Side-chain swaps in a nanobody designed against YurZ

The target is YurZ, an alkylhydroperoxidase/carboxymuconolactone decarboxylase family protein from Bacillota.

Target sequence: MRAAAPNDQKPLQDYLSAYCFGDFYTRSGLDIRQRELLTFSIFSAQGGCENQIKAHAGGNAAVGNDKPLLLAALMLCMPYIGFPRTMNALSCVDQVLPEPPEGDRPSPQK

Starting nanobody, numbered sequentially: QVQLQESGGGLVQPGGSLRLSCAASGTTVSSYAMGWYRQAPGKERELVASITMEGLIAYAESVEGRFTISRDNVKNTLYLQMNSLKPEDTAMYYCRDFYHESWGQGTQVTVSS

The predicted pose of the binder on its target:
């Protein structure tokens, strides 16, 4: 876990790091794409987790889950989490969605 | 502002090895998902290796077992160890930070006798 956490939160952050990013995340029966999609969907549902939504949208792209897949997951969630949380998560995806490869380097896309 | 600078490319014979480095500033290599892409002339850029902030690693089938991605938080550097290099690995290799959608300028790897 990051050393930037306040000292009074370090015991919790150490536990969270070991539990969430240690053996539990690497031993599941879900493959890495399924794990990243599930985690993205959970943070999208929580509210107030924009940094986590963005980080995991990037993590999804890193393991091969594209934007249409993330949008499909958000549309599946929408009846349960509501329009505002769905739109917030979509906005986060748009901010960090990787561009398709083009030429020698990607150009910015809106 | 995030800056990524690749290095470590070069000319190597088939079967040889290279280690690519991506020095980062403005971001921390462990905070977000990062990856290595390559682009051969006339081809699309492809993802060859990635690591999430949780430490989950993915490789393209064409490089699995030969390439190893890693990171060093002290040096704030992402690495790609490339072993058993083949002529089809010839490409410009790019480092990427998926959160900031930032790319390096690339380092050339050429595999030929």
């Amino acid at each position: 876990m990051r050393a930037a956490a306040p000292n009074d939160q370090k015991p919790l952050q150490d536990y969270l790091s070991a539990y969430c990013f240690g053996d539990f995340y690497t031993r599941s029966g879900l493959d890495i794409r399924q794990r990243e999609l599930l985690t993205f969907s959970i943070f999208s549902a929580q509210g107030g987790c924009e940094n986590q939504i963005k980080a995991h949208a990037g993590g999804n792209a890193a393991v091969g889950n594209d934007k249409p897949l993330l949008l499909a997951a958000l549309m599946l969630c929408m009846p349960y989490i509501g329009f505002p949380r769905t739109m917030n998560a979509l906005s986060c995806v748009d901010q960090v969605l990787p561009e398709p490869p083009e030429g020698d380097r990607p150009s910015p896309q809106k | 502002q995030v800056q990524l600078q690749e290095s470590g490319g070069g000319l190597v014979q088939p079967g040889g090895s290279l280690r690519l480095s991506c020095a980062a500033s403005g971001t921390t290599v462990s905070s977000y998902a990062m990856g290595w892409y390559r682009q051969a002339p006339g081809k699309e850029r492809e993802l060859v290796a990635s690591i999430t902030m949780e430490g989950l690693i993915a490789y393209a089938e064409s490089v699995e077992g030969r390439f190893t991605i890693s990171r060093d938080n002290v040096k704030n550097t992402l690495y790609l160890q490339m072993n058993s290099l083949k002529p089809e690995d010839t490409a410009m290799y790019y480092c990427r930070d998926f959160y900031h959608e930032s790319w390096g300028q690339g380092t050339q790897v050429t595999v030929s006798s």

The structures and binding effects here are computed, not measured, and may be mistaken.

1. Problem: The binder takes A58->Y, R96->L and Y99->F. Its A58 and R96 graze target I32 and E99 respectively, while Y99 rests on target K54 and A55. How does the design fare? Solution: It shows a large predicted loss, so the starting design remains the parent. No reliable pose emerges, which leaves the responsible swap unidentified.

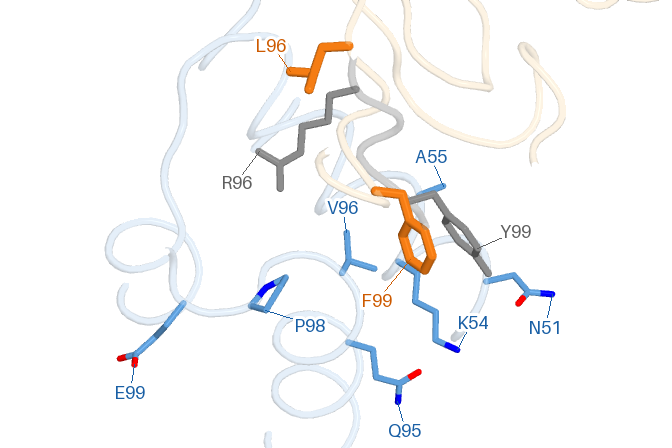
Binder Y99->F and R96->L are shown near target K54, A55 and E99, with old side chains gray, new ones orange and target residues blue. In every panel, a dashed line is a polar contact in that particular model; a bond that most other predictions lack is treated as absent in the text.

2. Problem: Binder M53 lies against target A55 and H56, L56 against target I32, and E101 against target P98. What follows from M53->Y, L56->I and E101->G? Solution: The variant is predicted to bind worse and is dropped. Its placement is uncertain, but tyrosine may be too bulky at 53, and glycine leaves no side chain to meet the target's proline.

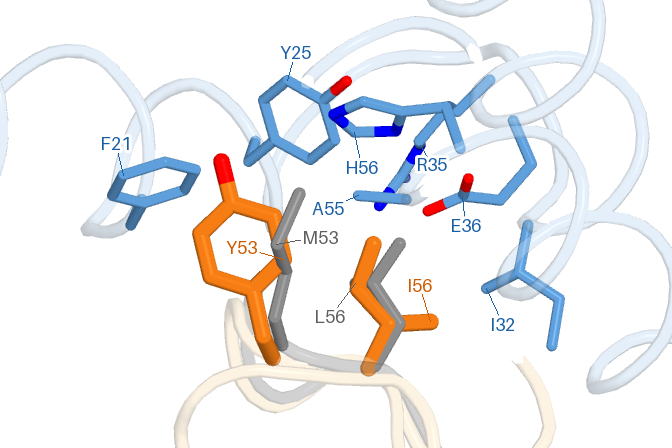
Binder M53->Y and L56->I are overlaid on the parent's pose beside target I32, A55 and H56.

3. Problem: This step combines A33->S, A58->V and E101->N. Binder A33 brushes target G58, G59 and A62, A58 just reaches target I32, and E101 sits on target P98. Which way does the prediction move? Solution: The modelled interaction gets much stronger, and this design becomes the parent. The pose shifts: V58 settles on target V63, N101 meets both V96 and P98 of the target, and binder Y32 leaves target A55. Binder S33 keeps the same light contacts. Valine probably adds useful nonpolar surface, and neutral asparagine may suit the valine and proline patch better than glutamate, though no swap can be credited alone.

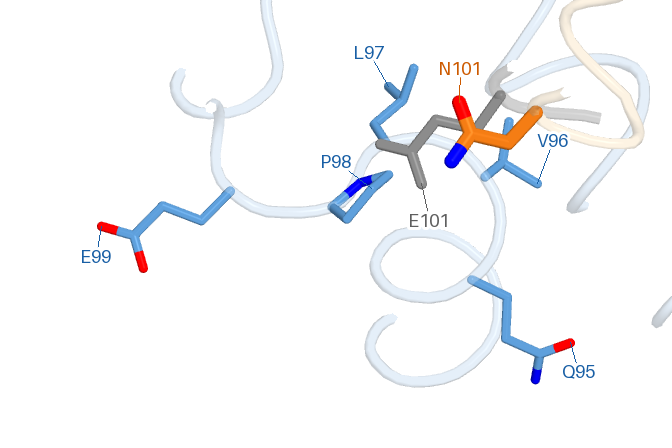
Binder E101->N appears with target Q95, V96, L97, P98 and E99.

4. Problem: Binder S50 touches target A62 and hydrogen-bonds to its backbone, and L56 contacts target I32. Binder Y99 now lies on target N51, K54 and A55, with a hydrogen bond to N51. What do S50->G, L56->I and Y99->F do? Solution: They bring a predicted gain, and all three pass into the new parent. G50 only skims target A62, while I56 and F99 keep their predecessors' packing partners. Both hydrogen bonds are gone, suggesting that neither is essential. A polar group gives up water on burial, so its hydrogen bond may yield little net benefit.

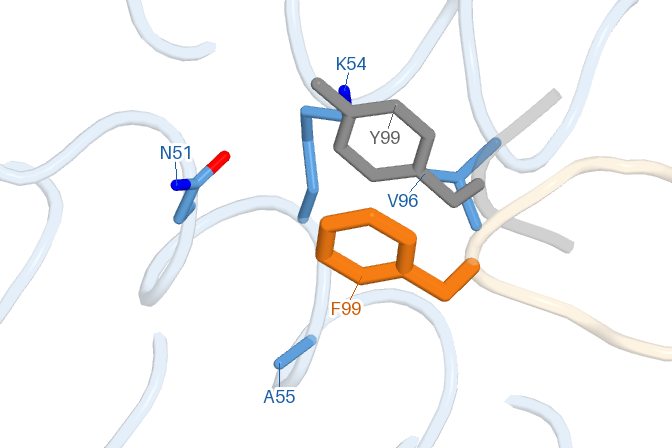
Binder Y99->F is drawn among target N51, K54, A55 and V96.

5. Problem: Binder S33 grazes target A55, G58, G59 and A62. Its E54 contacts target F21 near the like-charged target E36, and V58 meets target V63. What is the effect of S33->A, E54->D and V58->S? Solution: Predicted binding is about unchanged, and the parent stays. Although the pose shifts, the new residues keep nearly the same partners. D54 still puts negative charge near target E36, so any repulsion probably persists.

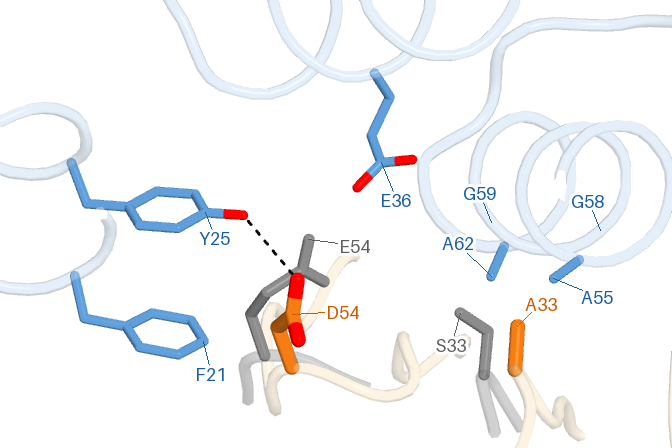
Binder E54->D and S33->A are shown with target F21, E36, G58, G59 and A62.

6. Problem: The swaps are S33->D, F98->Q and F99->D. Binder S33 lightly touches the target helix spanning A55 to A62. In CDR3, F98 covers target G58, A61 and A62, and F99 covers target N51, K54 and A55. What happens? Solution: The design is predicted to bind far worse and is discarded. It has no dependable pose. Polar replacements probably forfeit the broad packing of both rings, and the aspartates would be costly to bury.

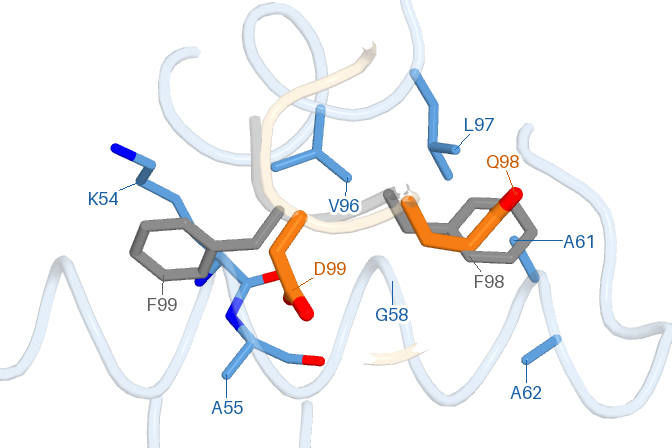
Binder F98->Q and F99->D are laid onto the parent's pose by target K54, A55, G58, A61 and A62.

7. Problem: Binder Y32 has no steady partner, G50 skims target A62, and F99 lies on target N51, K54 and A55. How do Y32->R, G50->L and F99->Y compare with the parent? Solution: The modelled interaction gets much weaker, so the parent is kept. The variant cannot be placed reliably. Since earlier parents accommodate tyrosine at 99, crowding by leucine or the new charge at 32 seems a likelier cause.

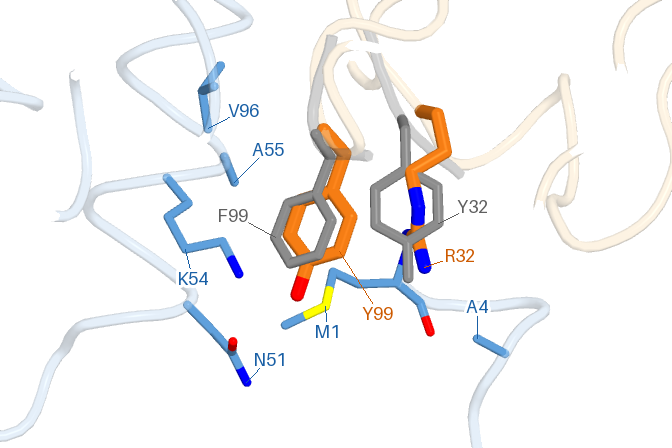
Binder F99->Y and Y32->R are superimposed on the parent's pose near target M1, N51, K54 and A55.

8. Problem: Consider S31->P, G50->K and F98->L. Binder S31 makes no lasting contact, G50 sits at the edge of target A62, and F98 spans target G58, A61 and A62. Gain or loss? Solution: A large predicted loss leaves the parent in place. With no trustworthy pose, the cause is conjecture: lysine may not fit at 50, leucine lacks the flat ring, and proline could distort CDR1.

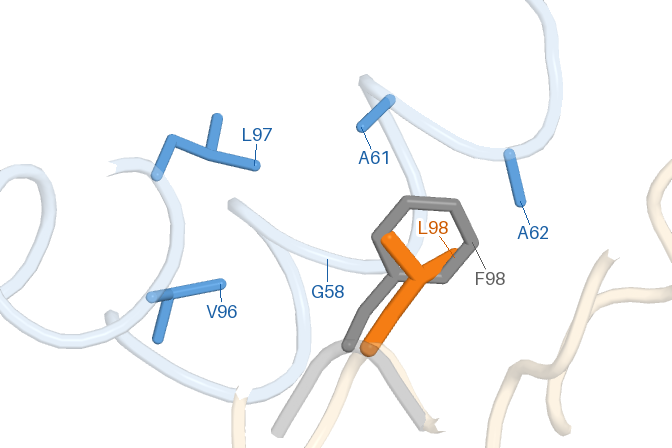
Binder F98->L is set on the parent's pose against target G58, A61 and A62.

9. Problem: Binder T28 has no stable contact, while G50 brushes target A62 and F98 rests on target G58, A61 and A62. What comes of T28->I, G50->F and F98->A? Solution: This variant is predicted to bind much worse and is set aside. No convincing pose is found. Alanine removes the ring at 98, and a ring at 50 may obstruct the helix instead of compensating.

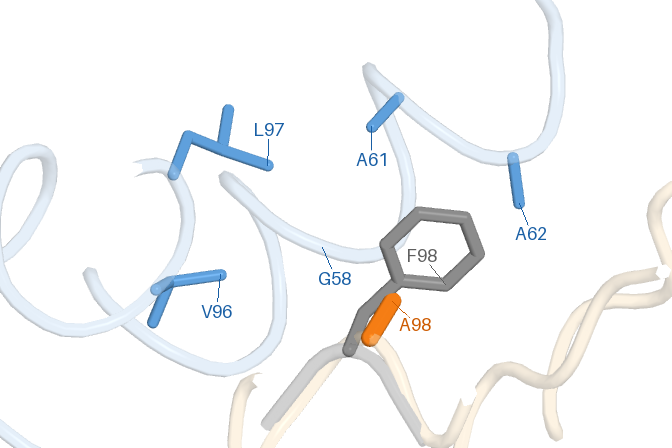
Binder F98->A is overlaid on the parent's pose beside target G58, A61 and A62.

10. Problem: This step makes S31->A, F99->Y and N101->G. Binder S31 lacks a steady partner, F99 contacts target N51, K54 and A55, and N101 contacts target V96 and P98. How does the model respond? Solution: The predicted loss is large, and the parent stands. A31 gains a backbone-to-backbone hydrogen bond with target M1, but Y99 no longer packs against target N51, and G101 hardly reaches target V96 and P98. Thinner CDR3 packing probably outweighs the new bond.

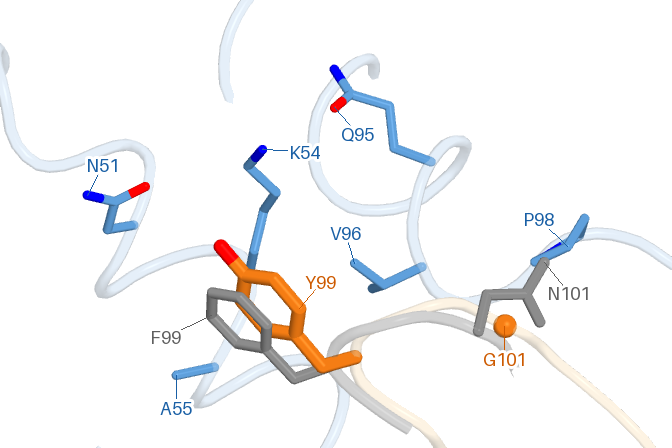
Binder F99->Y and N101->G appear with target N51, K54, A55, V96 and P98.

11. Problem: Binder M34 grazes target A62, M53 leans on target A55, and N101 meets target V96 and P98. What do M34->W, M53->L and N101->V produce? Solution: The modelled interaction becomes far weaker, and none is kept. W34 and V101 retain the old partners, but L53 leaves target A55 and only brushes target M1. The unchanged binder F99 also loses its packing on target N51 and A55, suggesting that the swaps loosen the fit along this helix.

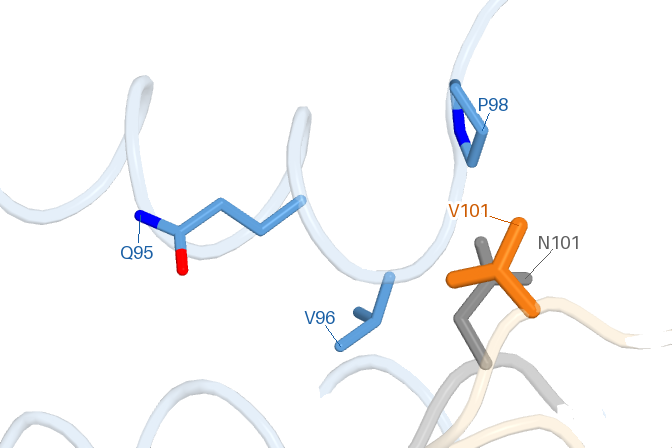
Binder N101->V is drawn beside target Q95, V96 and P98.

12. Problem: The binder receives M53->F, V58->T and F98->S. Its M53 touches target A55, V58 touches target V63, and F98 covers target G58, A61 and A62. Better or worse? Solution: It is predicted to bind far worse, so the parent continues. F53 reaches target A55 and H56, and T58 stays on target V63. However, S98 keeps only target G58, and binder F99 loses target N51. Reduced CDR3 coverage of the helix is the likely cost.

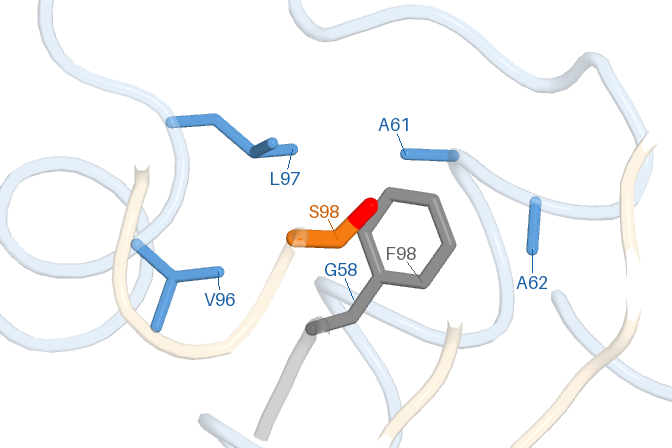
Binder F98->S is shown facing target G58, A61 and A62.

13. Problem: Binder F98 and F99 lie along the target helix from N51 to A62, and N101 rests on target V96 and P98. Where do F98->N, F99->D and N101->T lead? Solution: They lead to a large predicted loss and are dropped. The pose is unresolved, but as in step 6, small polar groups seem poor substitutes for two aromatic faces.

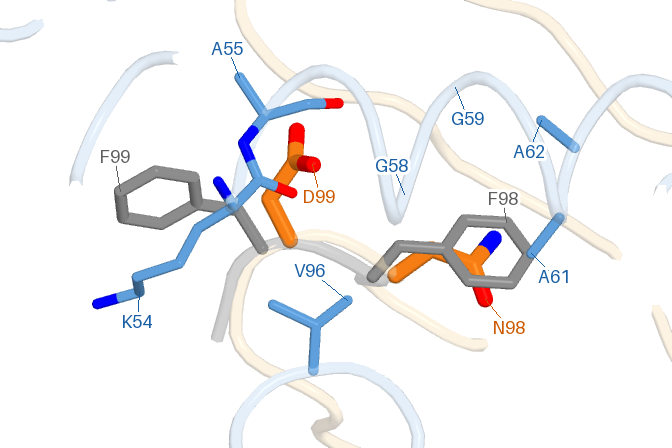
Binder F98->N and F99->D are placed on the parent's pose near target K54, A55, G58 and A62.

14. Problem: Binder T28 and S31 have no steady contacts, and E54 lies on target F21 close to target E36. What results from T28->K, S31->Y and E54->M? Solution: The modelled interaction gets weaker, and the parent is retained. K28 finds no lasting partner, Y31 meets target Q13, and M54 keeps target F21 while removing the pairing of like charges. These contacts do not explain the loss.

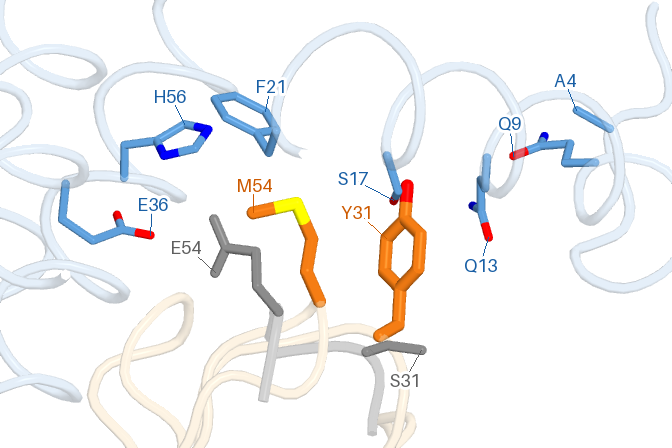
Binder E54->M and S31->Y appear with target Q13, F21 and E36.

15. Problem: The swaps are T28->W, R96->V and F98->L. Binder T28 has no regular partner, R96 hydrogen-bonds to the backbone of target V96 in this parent, and F98 sits on target G58, A61 and A62. What is expected? Solution: The variant is predicted to bind much worse and goes no further. No reliable pose is available. Valine cannot make arginine's side-chain hydrogen bond, and leucine may cover the helix less well than phenylalanine.

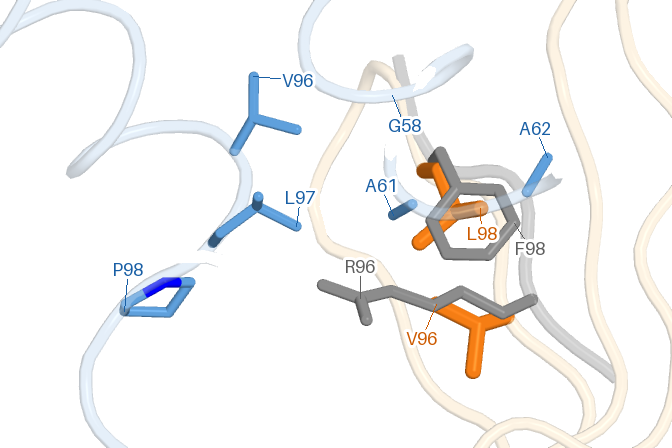
Binder F98->L and R96->V are drawn with target G58, A61, A62 and V96.

16. Problem: Binder S33, M34 and G50 all lightly touch target A62, with S33 also brushing target A55, G58 and G59. How do S33->L, M34->H and G50->I fare? Solution: The result is a large predicted loss, with no change of parent. The binder cannot be positioned with confidence. Light contact need not mean spare room, and the larger residues at 33 and 50 may hold the helix away.

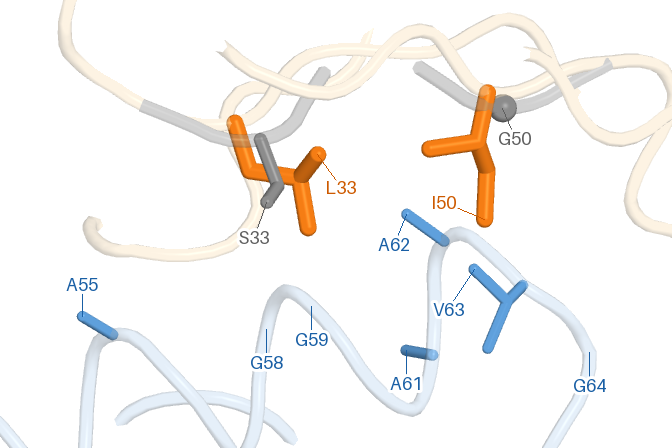
Binder S33->L and G50->I are laid onto the parent's pose by target A55, G58, G59 and A62.

17. Problem: Binder S31 and Y32 make no stable contacts, while N101 lies against target V96 and P98. What happens with S31->W, Y32->L and N101->D? Solution: The modelled interaction gets far weaker, and the parent holds. There is no dependable pose to inspect. Aspartate may be unwelcome against this nonpolar patch, although the two CDR1 swaps could also be responsible.

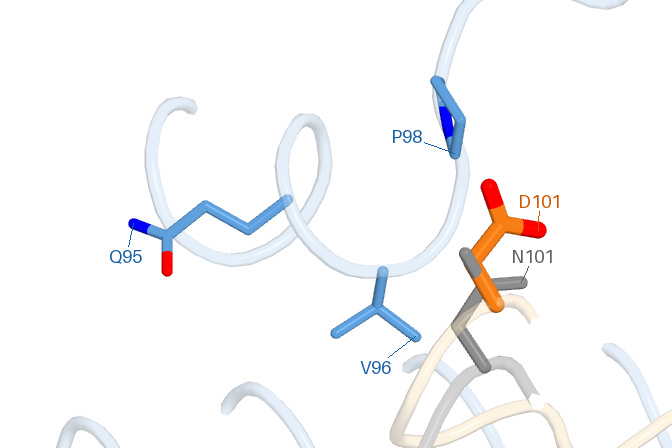
Binder N101->D is shown next to target Q95, V96 and P98.

The best design is the parent made in step 4. It carries A33->S, A58->V and E101->N from step 3, together with S50->G, L56->I and Y99->F. It is predicted to bind far better than the start, and its interface is modelled with moderate confidence.

Final sequence: QVQLQESGGGLVQPGGSLRLSCAASGTTVSSYSMGWYRQAPGKERELVAGITMEGIIVYAESVEGRFTISRDNVKNTLYLQMNSLKPEDTAMYYCRDFFHNSWGQGTQVTVSS

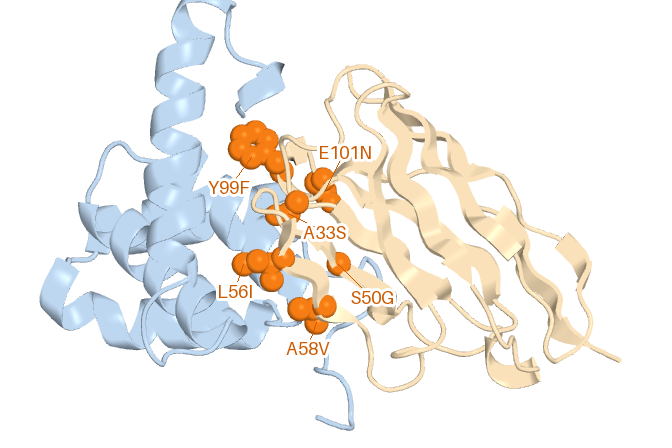
The whole final complex shows the target in pale blue and the binder in pale orange, with side chains that differ from the start as orange spheres.

Because the swaps come in groups, the preference at each position is an inference. The predictions favor aromatic rings at binder 98 and 99, where two phenylalanines cover target N51, K54, A55, G58, A61 and A62. The glycine and alanines of this helix offer a low, largely nonpolar surface that suits flat rings. Nearby, the predictions favor binder R96 for its hydrogen bond to the backbone of target V96, and a neutral N101 against target V96 and P98.

In CDR2, they favor medium-sized nonpolar side chains: M53 on target A55, I56 on target I32 and V58 on target V63, although serine appears tolerated at 58. Binder E54 rests on target F21, and the variant that removes its charge shows no predicted benefit despite the nearby target E36. Binder positions 33 and 50 do best small, with serine or alanine at 33 and glycine at 50.

The changes to avoid are those that repeatedly accompany predicted losses: bulk or charge at binder 33 or 50, replacement of M53, R96 or F98, aspartate at 99 and glycine at 101. Overall, the predictions favor a binder that lets the target helix come close and covers it with nonpolar side chains.